The target is a STAS domain-containing protein from Bdellovibrio, possibly a single domain of it.

Target sequence: MEKIKKPISRSSTLEDQKSFQYSFNQKNKMLVVSFSGEINTPVLPALEACRQELLAKREVSCVVLYFQDVETISADAIPWLAQVQREIRLKPAEIRLCSLRENLRERLVRMGVIRGLEVADDLKSALLSFSRAS

Starting minibinder sequence: MEEILRRLERAYSELNGFIMDLVDIMMELYDEAEKYPPGSRENRALREMAESVYEMIEALFKVFDKLRRTIRALRRLIASQ

Predicted structure:
Amino acid sequence: MEKIKKPISRSSTLEDQKSFQYSFNQKNKMLVVSFSGEINTPVLPALEACRQELLAKREVSCVVLYFQDVETISADAIPWLAQVQREIRLKPAEIRLCSLRENLRERLVRMGVIRGLEVADDLKSALLSFSRAS
Amino acid sequence: MEEILRRLERAYSELNGFIMDLVDIMMELYDEAEKYPPGSRENRALREMAESVYEMIEALFKVFDKLRRTIRALRRLIASQ
């Protein structure tokens, strides 16, 4: 039986080629939160959703914020970044941030938004830092 | 289209588990290496294996990002029906 297909209609005017994404990878007490795309004003609602989802995770003692493919973090997102870090530490959990582009990492450390001792160059270094601390 | 989405979401869940299993394996290889003197044959070999597993992990995170984008795109298409 053949069906006559209606035209597909999209009210959206744009397809995101490199849209902001976040994802969670968790096993046991380790949580990796991955970010890609631009962290800017339009994605603030998504960042809030990410924060709420992260805080709802139970039995987490190690959190890696993995900036896998993030070129920029706008000033509008700084309060979110500061708040989410405080909340992770209060779970309680250790936090590491990794794979920030060098200029972004330097700026955020200089601004006091992230703690230099909690920053790793890459995901491997971040993951190994927890194992050695325990 | 809904069945395809369900299969992609299952693949997403399985890939998540696989990545984190490899993370555990990588860390266990580094822990095992530490049982041998620095510079020993065993220490170097185990660390090299752990590095190889890490390269797999890093590549898989890139695949995971693409899979999530594909799932979101399909959800949007389905929602436009």

Every structure and outcome here was computed by a prediction model, and none was measured in a laboratory.

## Mutant 1

Arg68Gln, in the binder's second helix, was superior to the starting design by the score and became the baseline. Like arginine, glutamine hydrogen-bonded to Gln21 and the Tyr22 backbone on a target strand, though it no longer packed against Tyr22 or Ser23. A shorter, neutral side chain may fit there more easily, but the contacts do not explain the gain.

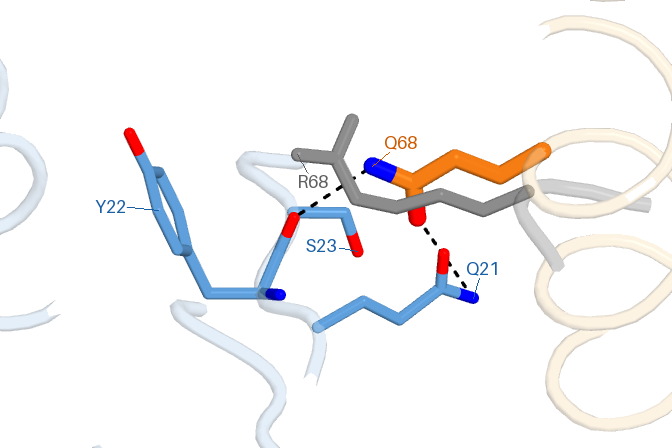
Arg68Gln beside target Gln21, Tyr22 and Ser23, with the old side chain gray, the new one orange and target residues blue. Only one of the repeated predictions is pictured each time, with dashes for its possible hydrogen bonds; the discussion ignores those that don't recur across predictions.

## Mutant 2

Glu51Gln/Gln68His scored about level with the baseline and was not kept. Glu51 had only grazed target Lys124, and neither new residue held a lasting contact. Losing Gln68's hydrogen bonds, along with the salt bridge from binder Arg76 to target Asp16, had little net effect.

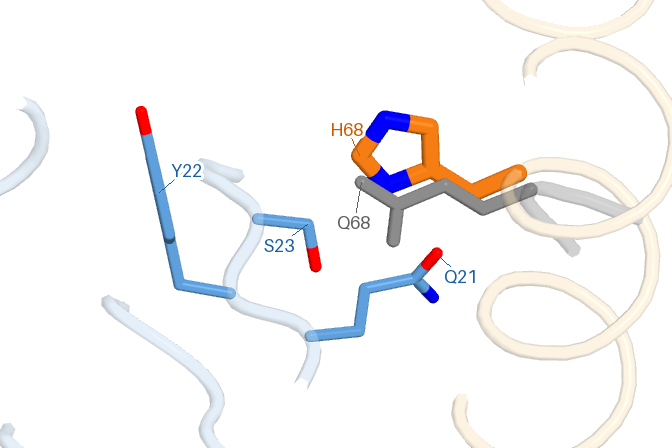
Gln68His near target Gln21, Tyr22 and Ser23.

## Mutant 3

Val23Ile/Asp24Glu, in the first helix, left the score essentially unchanged, and the baseline stood. Isoleucine rested on target Leu127 as valine had. Glutamate preserved the salt bridge to target Lys27 and added a hydrogen bond to the neighboring loop residue Asn28, without evident benefit.

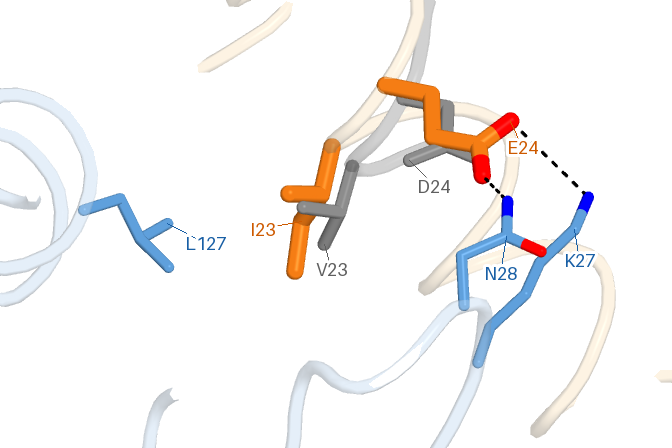
Val23Ile/Asp24Glu with target Lys27, Asn28 and Leu127.

## Mutant 4

Ser40Gly made no real difference to the score and was set aside. The position lies in the loop between the binder's helices, where neither residue engaged the target.

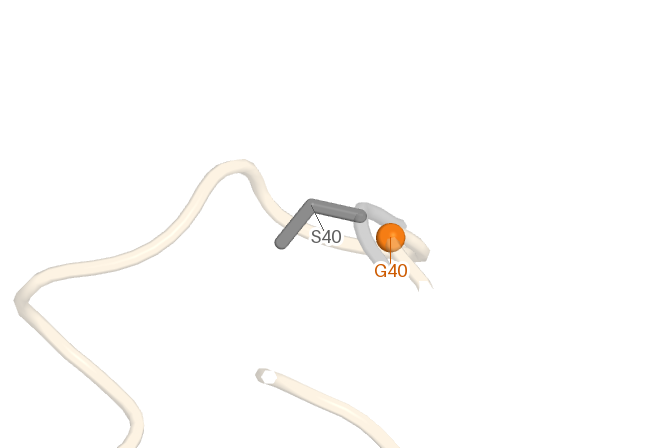
Ser40Gly, with no target residue near enough to be drawn.

## Mutant 5

Met20Tyr/Asp21Gln was far inferior by the score and was dropped. In the first helix, Met20 had lain across target Asn25, Gln26, Lys27, Met30 and Val32, while Asp21 paired with Lys27. The mutant could not be placed reliably on the target. A rigid ring replacing flexible methionine, the lost charge, or both could have been responsible.

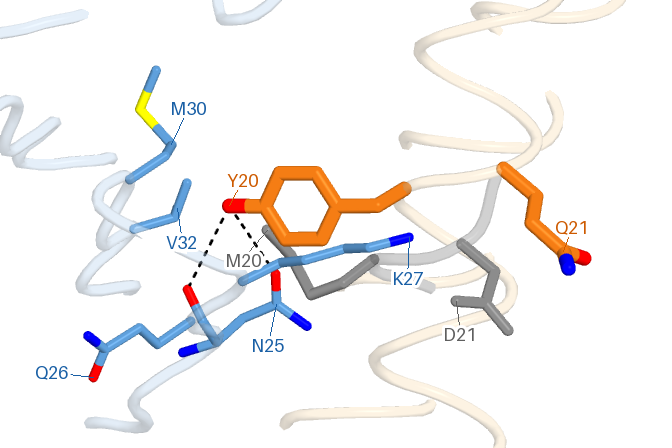
Met20Tyr/Asp21Gln with target Asn25, Gln26, Lys27, Met30 and Val32.

## Mutant 6

By the score, Phe61Ser was far inferior, so the baseline remained. From the second helix, phenylalanine had covered target Asn25, Val32, Tyr66 and Leu123, and its backbone had hydrogen-bonded to the target's Gln68. Serine maintained none of this. A small polar residue probably left this largely hydrophobic patch unfilled.

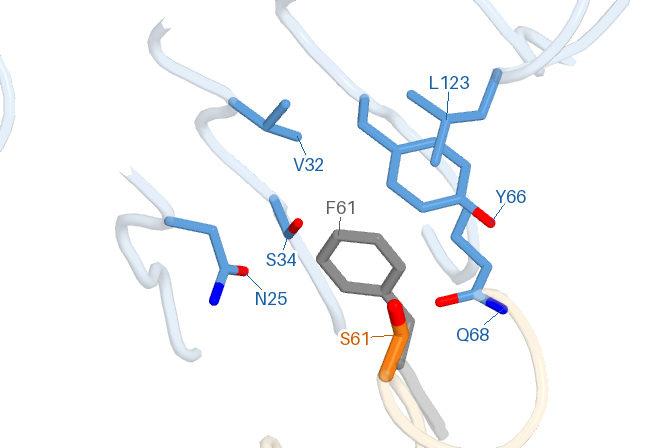
Phe61Ser with target Asn25, Val32, Tyr66 and Leu123.

## Mutant 7

Phe64Tyr/Asp65Arg, also in the second helix, was comparable to the baseline and was not adopted. Tyrosine sat against target Asn25 just as phenylalanine had. Arginine gave up aspartate's side-chain hydrogen bonds to target Gln21 and Ser36 but formed a salt bridge with target Asp69, which may have offset the loss.

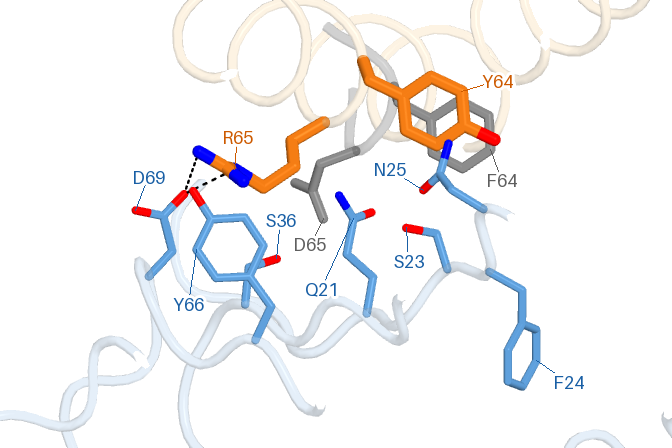
Phe64Tyr/Asp65Arg with target Gln21, Asn25, Ser36 and Asp69.

## Mutant 8

Asn16Ser/Gln68Glu scored much the same as the baseline, which stayed in place. Serine, in the first helix, retained the hydrogen bond to target Asn25 with less packing. Glutamate still touched target Gln21 but lost glutamine's hydrogen bonds, again suggesting that they were dispensable.

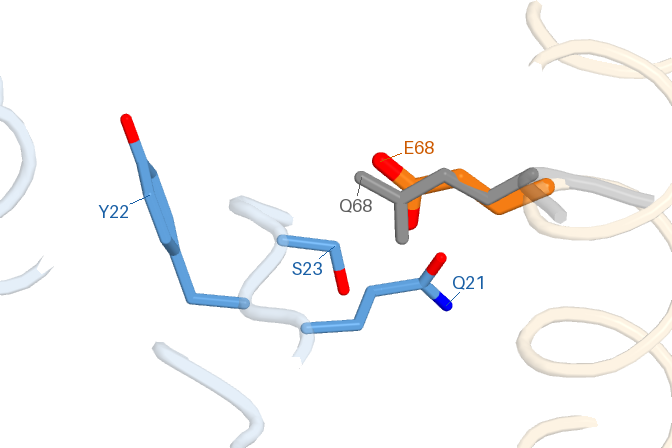
Gln68Glu beside target Gln21, Tyr22 and Ser23.

## Mutant 9

Asp24Tyr/Phe61Ile proved superior by the score, and both substitutions entered the baseline. Tyr24 traded the salt bridge with target Lys27 for a hydrogen bond to its backbone and still packed against it. Ile61 reached only target Tyr66 but, unlike serine, kept the position hydrophobic. Binder Met27 also gained contact with target Met30. Neither substitution was tested alone, so the credit belongs to the pair.

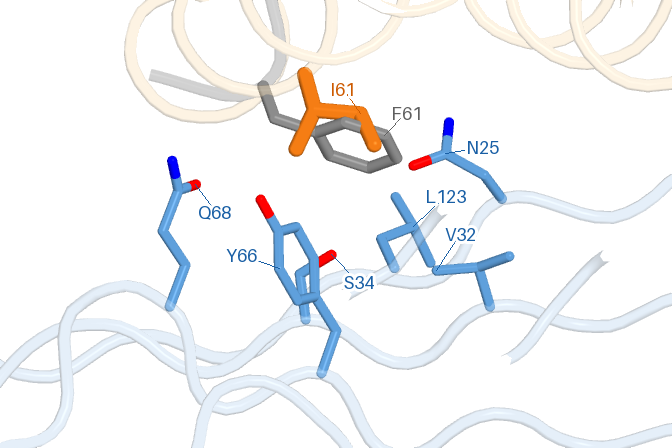
Phe61Ile with target Asn25, Val32, Tyr66 and Leu123.

## Mutant 10

Met20Trp/Asp65His came out far inferior by the score and was discarded. Tryptophan kept methionine's contacts and added target Val32. Histidine exchanged hydrogen bonds to target Gln21 and Ser36 for one to Ser23, and packed more widely on the strands. However, binder Asp21 and Tyr24 lost their polar bonds to target Lys27. Either larger side chain may have nudged the helices out of position.

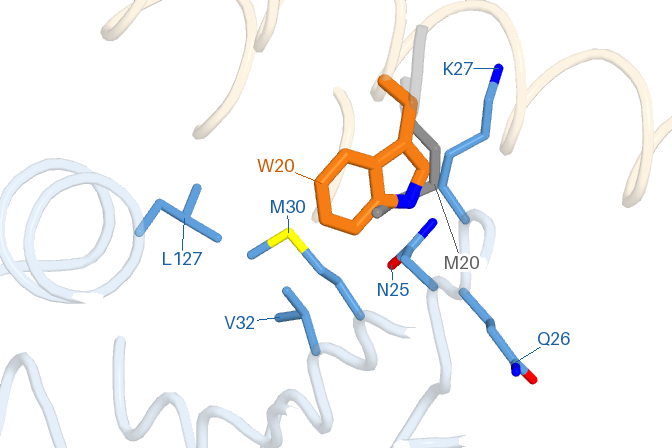
Met20Trp with target Asn25, Gln26, Lys27, Met30, Val32 and Leu127.

## Mutant 11

The score rated Ile19Pro/Met26Trp far inferior, and it went no further. Ile19 had touched target Asn25 and Met26 had touched target Leu127, whereas the mutant's placement was uncertain. Proline lacks the backbone NH that a helix needs and may have distorted the first helix, though tryptophan's bulk could also have contributed.

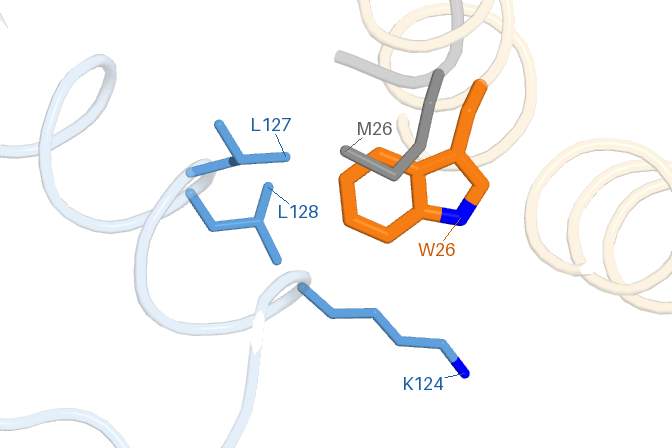
Met26Trp near target Lys124, Leu127 and Leu128.

## Mutant 12

Met27Ile/Glu58Leu was superior by the score and took over as the baseline. Met27, in the first helix, had packed against target Met30, Leu128 and Arg132; isoleucine only brushed these and Leu127. In the second helix, Glu58 had grazed target Tyr66, and leucine lightly touched both it and Leu123. Binder Arg76 regained its salt bridge to target Asp16. Removing a charge beside hydrophobic residues may have helped, but such faint contacts cannot establish the cause.

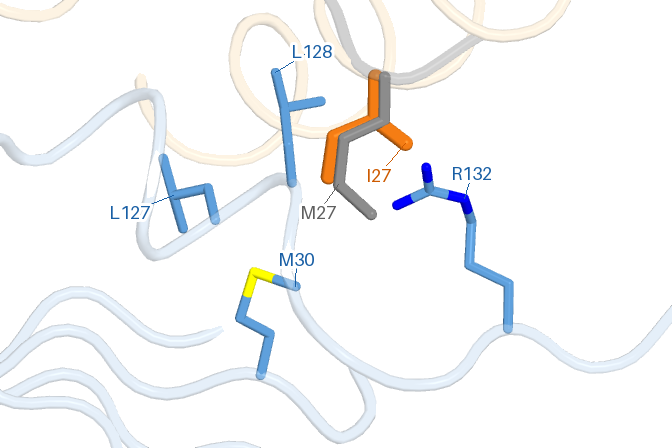
Met27Ile with target Met30, Leu127, Leu128 and Arg132.

## Mutant 13

Lys62Gly/Gln68Glu was far inferior by the score and was not retained. Lys62 had made only marginal contact with target Asp69, and glycine made no steady contact. Glu68 packed against target Gln21 and Ser23 without glutamine's hydrogen bonds. Because Glu68 had been tolerated in an earlier baseline, glycine loosening the second helix is the likelier explanation, though it was not isolated.

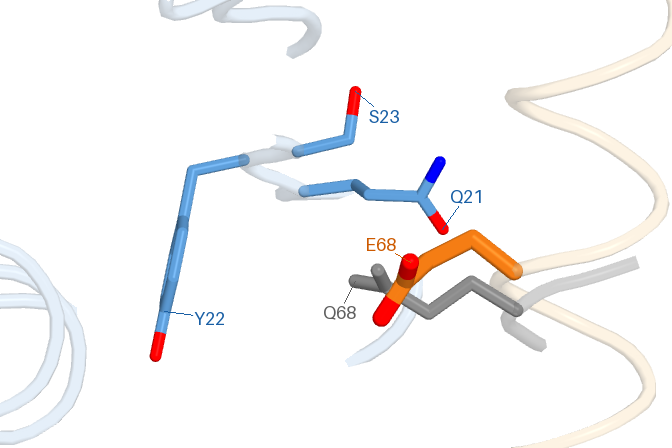
Gln68Glu with target Gln21, Tyr22 and Ser23.

## Mutant 14

With Glu51Trp/Arg69Gln, the design was far inferior by the score, and the baseline held. Glu51 had formed a salt bridge with target Lys124. Arg69 had hydrogen-bonded to target Ser19, Ser36 and the Asp16 backbone, while packing against Asp16, Gln17 and Gln21. No dependable pose emerged, perhaps because polar anchors at both ends of the second helix's contact surface were removed together.

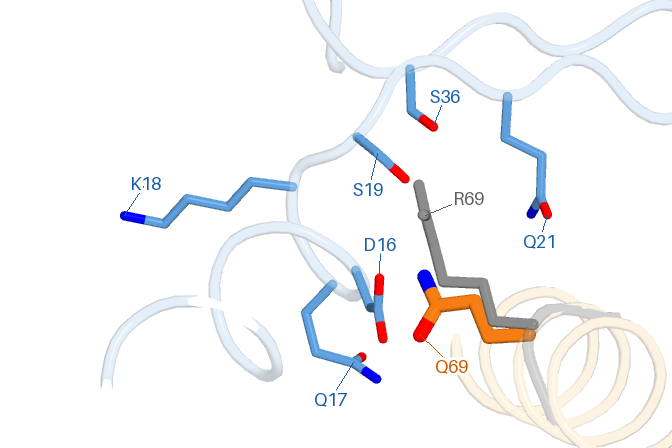
Arg69Gln, laid onto the earlier design's pose, with target Asp16, Gln17, Ser19, Gln21 and Ser36.

## Mutant 15

Arg69Asn was inferior by the score and was rejected. Asparagine lost arginine's whole network and merely skimmed target Gln21, while binder Asp65 shifted its hydrogen bonds from Gln21 to the target's Ser23 and Gln68. The site appears to need arginine's reach and multiple hydrogen-bond donors, which would also fit the glutamine result.

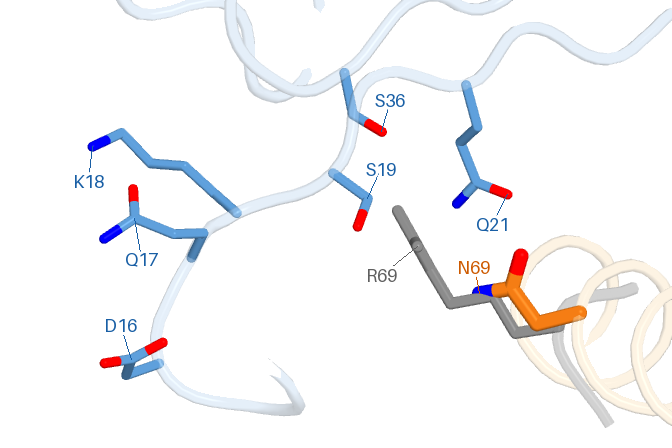
Arg69Asn with target Asp16, Gln17, Ser19, Gln21 and Ser36.

## Mutant 16

Lys62Gln/Gln68Thr roughly tied with the baseline and was not carried forward. Gln62 grazed the target's Gln68 instead of Asp69. Threonine kept the packing against target Gln21 and Ser23 but lost the hydrogen bonds, and binder Arg72 took up the one to the Tyr22 backbone. Lysine itself therefore seemed unnecessary at position 62.

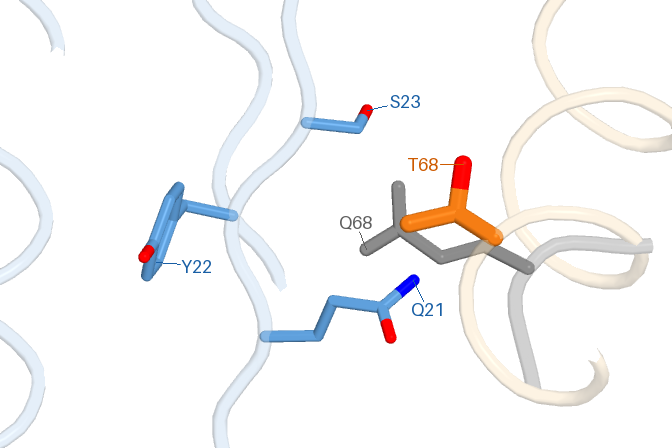
Gln68Thr beside target Gln21, Tyr22 and Ser23.

## Mutant 17

Ile19Lys/Ile61Leu was far inferior by the score and left the baseline unchanged. The isoleucines had touched target Asn25 and Tyr66, respectively. The mutant was modelled in a different pose, with Lys19 contacting target Arg110 and Met111, and Leu61 also against Arg110. A charge at a packing position seems more disruptive than a leucine swap, but the two effects were not separated.

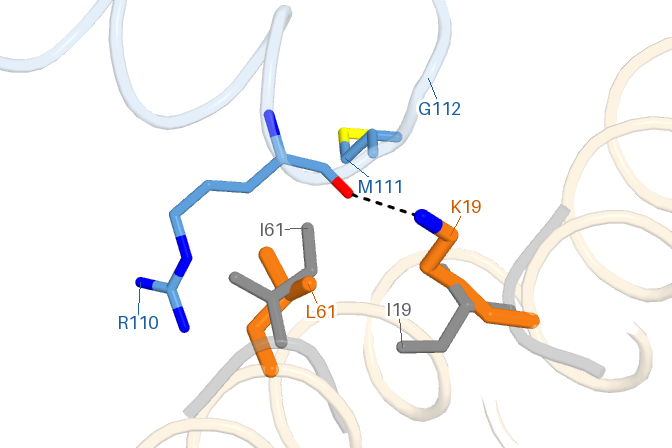
Ile19Lys/Ile61Leu, with the old binder laid onto the new pose, near target Arg110, Met111 and Gly112.

## The resulting design

The best design was mutant 12, carrying Asp24Tyr/Met27Ile/Glu58Leu/Phe61Ile/Arg68Gln. It was far superior to the start by the score, and its interface was predicted with confidence.

Final sequence: MEEILRRLERAYSELNGFIMDLVYIMIELYDEAEKYPPGSRENRALREMAESVYEMILALIKVFDKLQRTIRALRRLIASQ

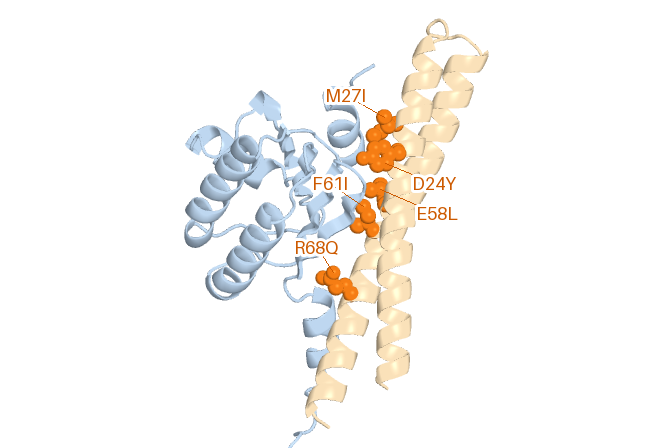
The final complex, with the target pale blue, the binder pale orange and side chains that differ from the start as orange spheres.

## What the target wants

The predictions favored two helices spanning the target's Gln21–Lys27 strand and the helix bearing Leu123–Leu128. Single substitutions gave the clearest guidance: binder position 61 needed hydrophobic bulk against target Tyr66, and position 69 favored arginine reaching target Asp16, Ser19 and Ser36. Glutamine was preferred to arginine at binder position 68, although histidine, glutamate and threonine were each tolerated in a pair.

Evidence from paired substitutions was less direct. It favored keeping binder Ile19 and flexible Met20 against target Asn25, tyrosine at 24 beside target Lys27, and aliphatic residues at 27 and 58. Binder Val23, Met26, Tyr30 and Tyr54 covered the target helix, while Asp21, Asp31, Glu51 and Arg76 formed salt bridges to target Lys27, Arg132, Lys124 and Asp16, respectively.

The predictions argued against serine at binder position 61 and shorter side chains at 69. More tentatively, they disfavored large rings at 20, 26 or 51, lysine at 19, and proline or glycine within the helices. Additional contacts alone did not reliably improve a design.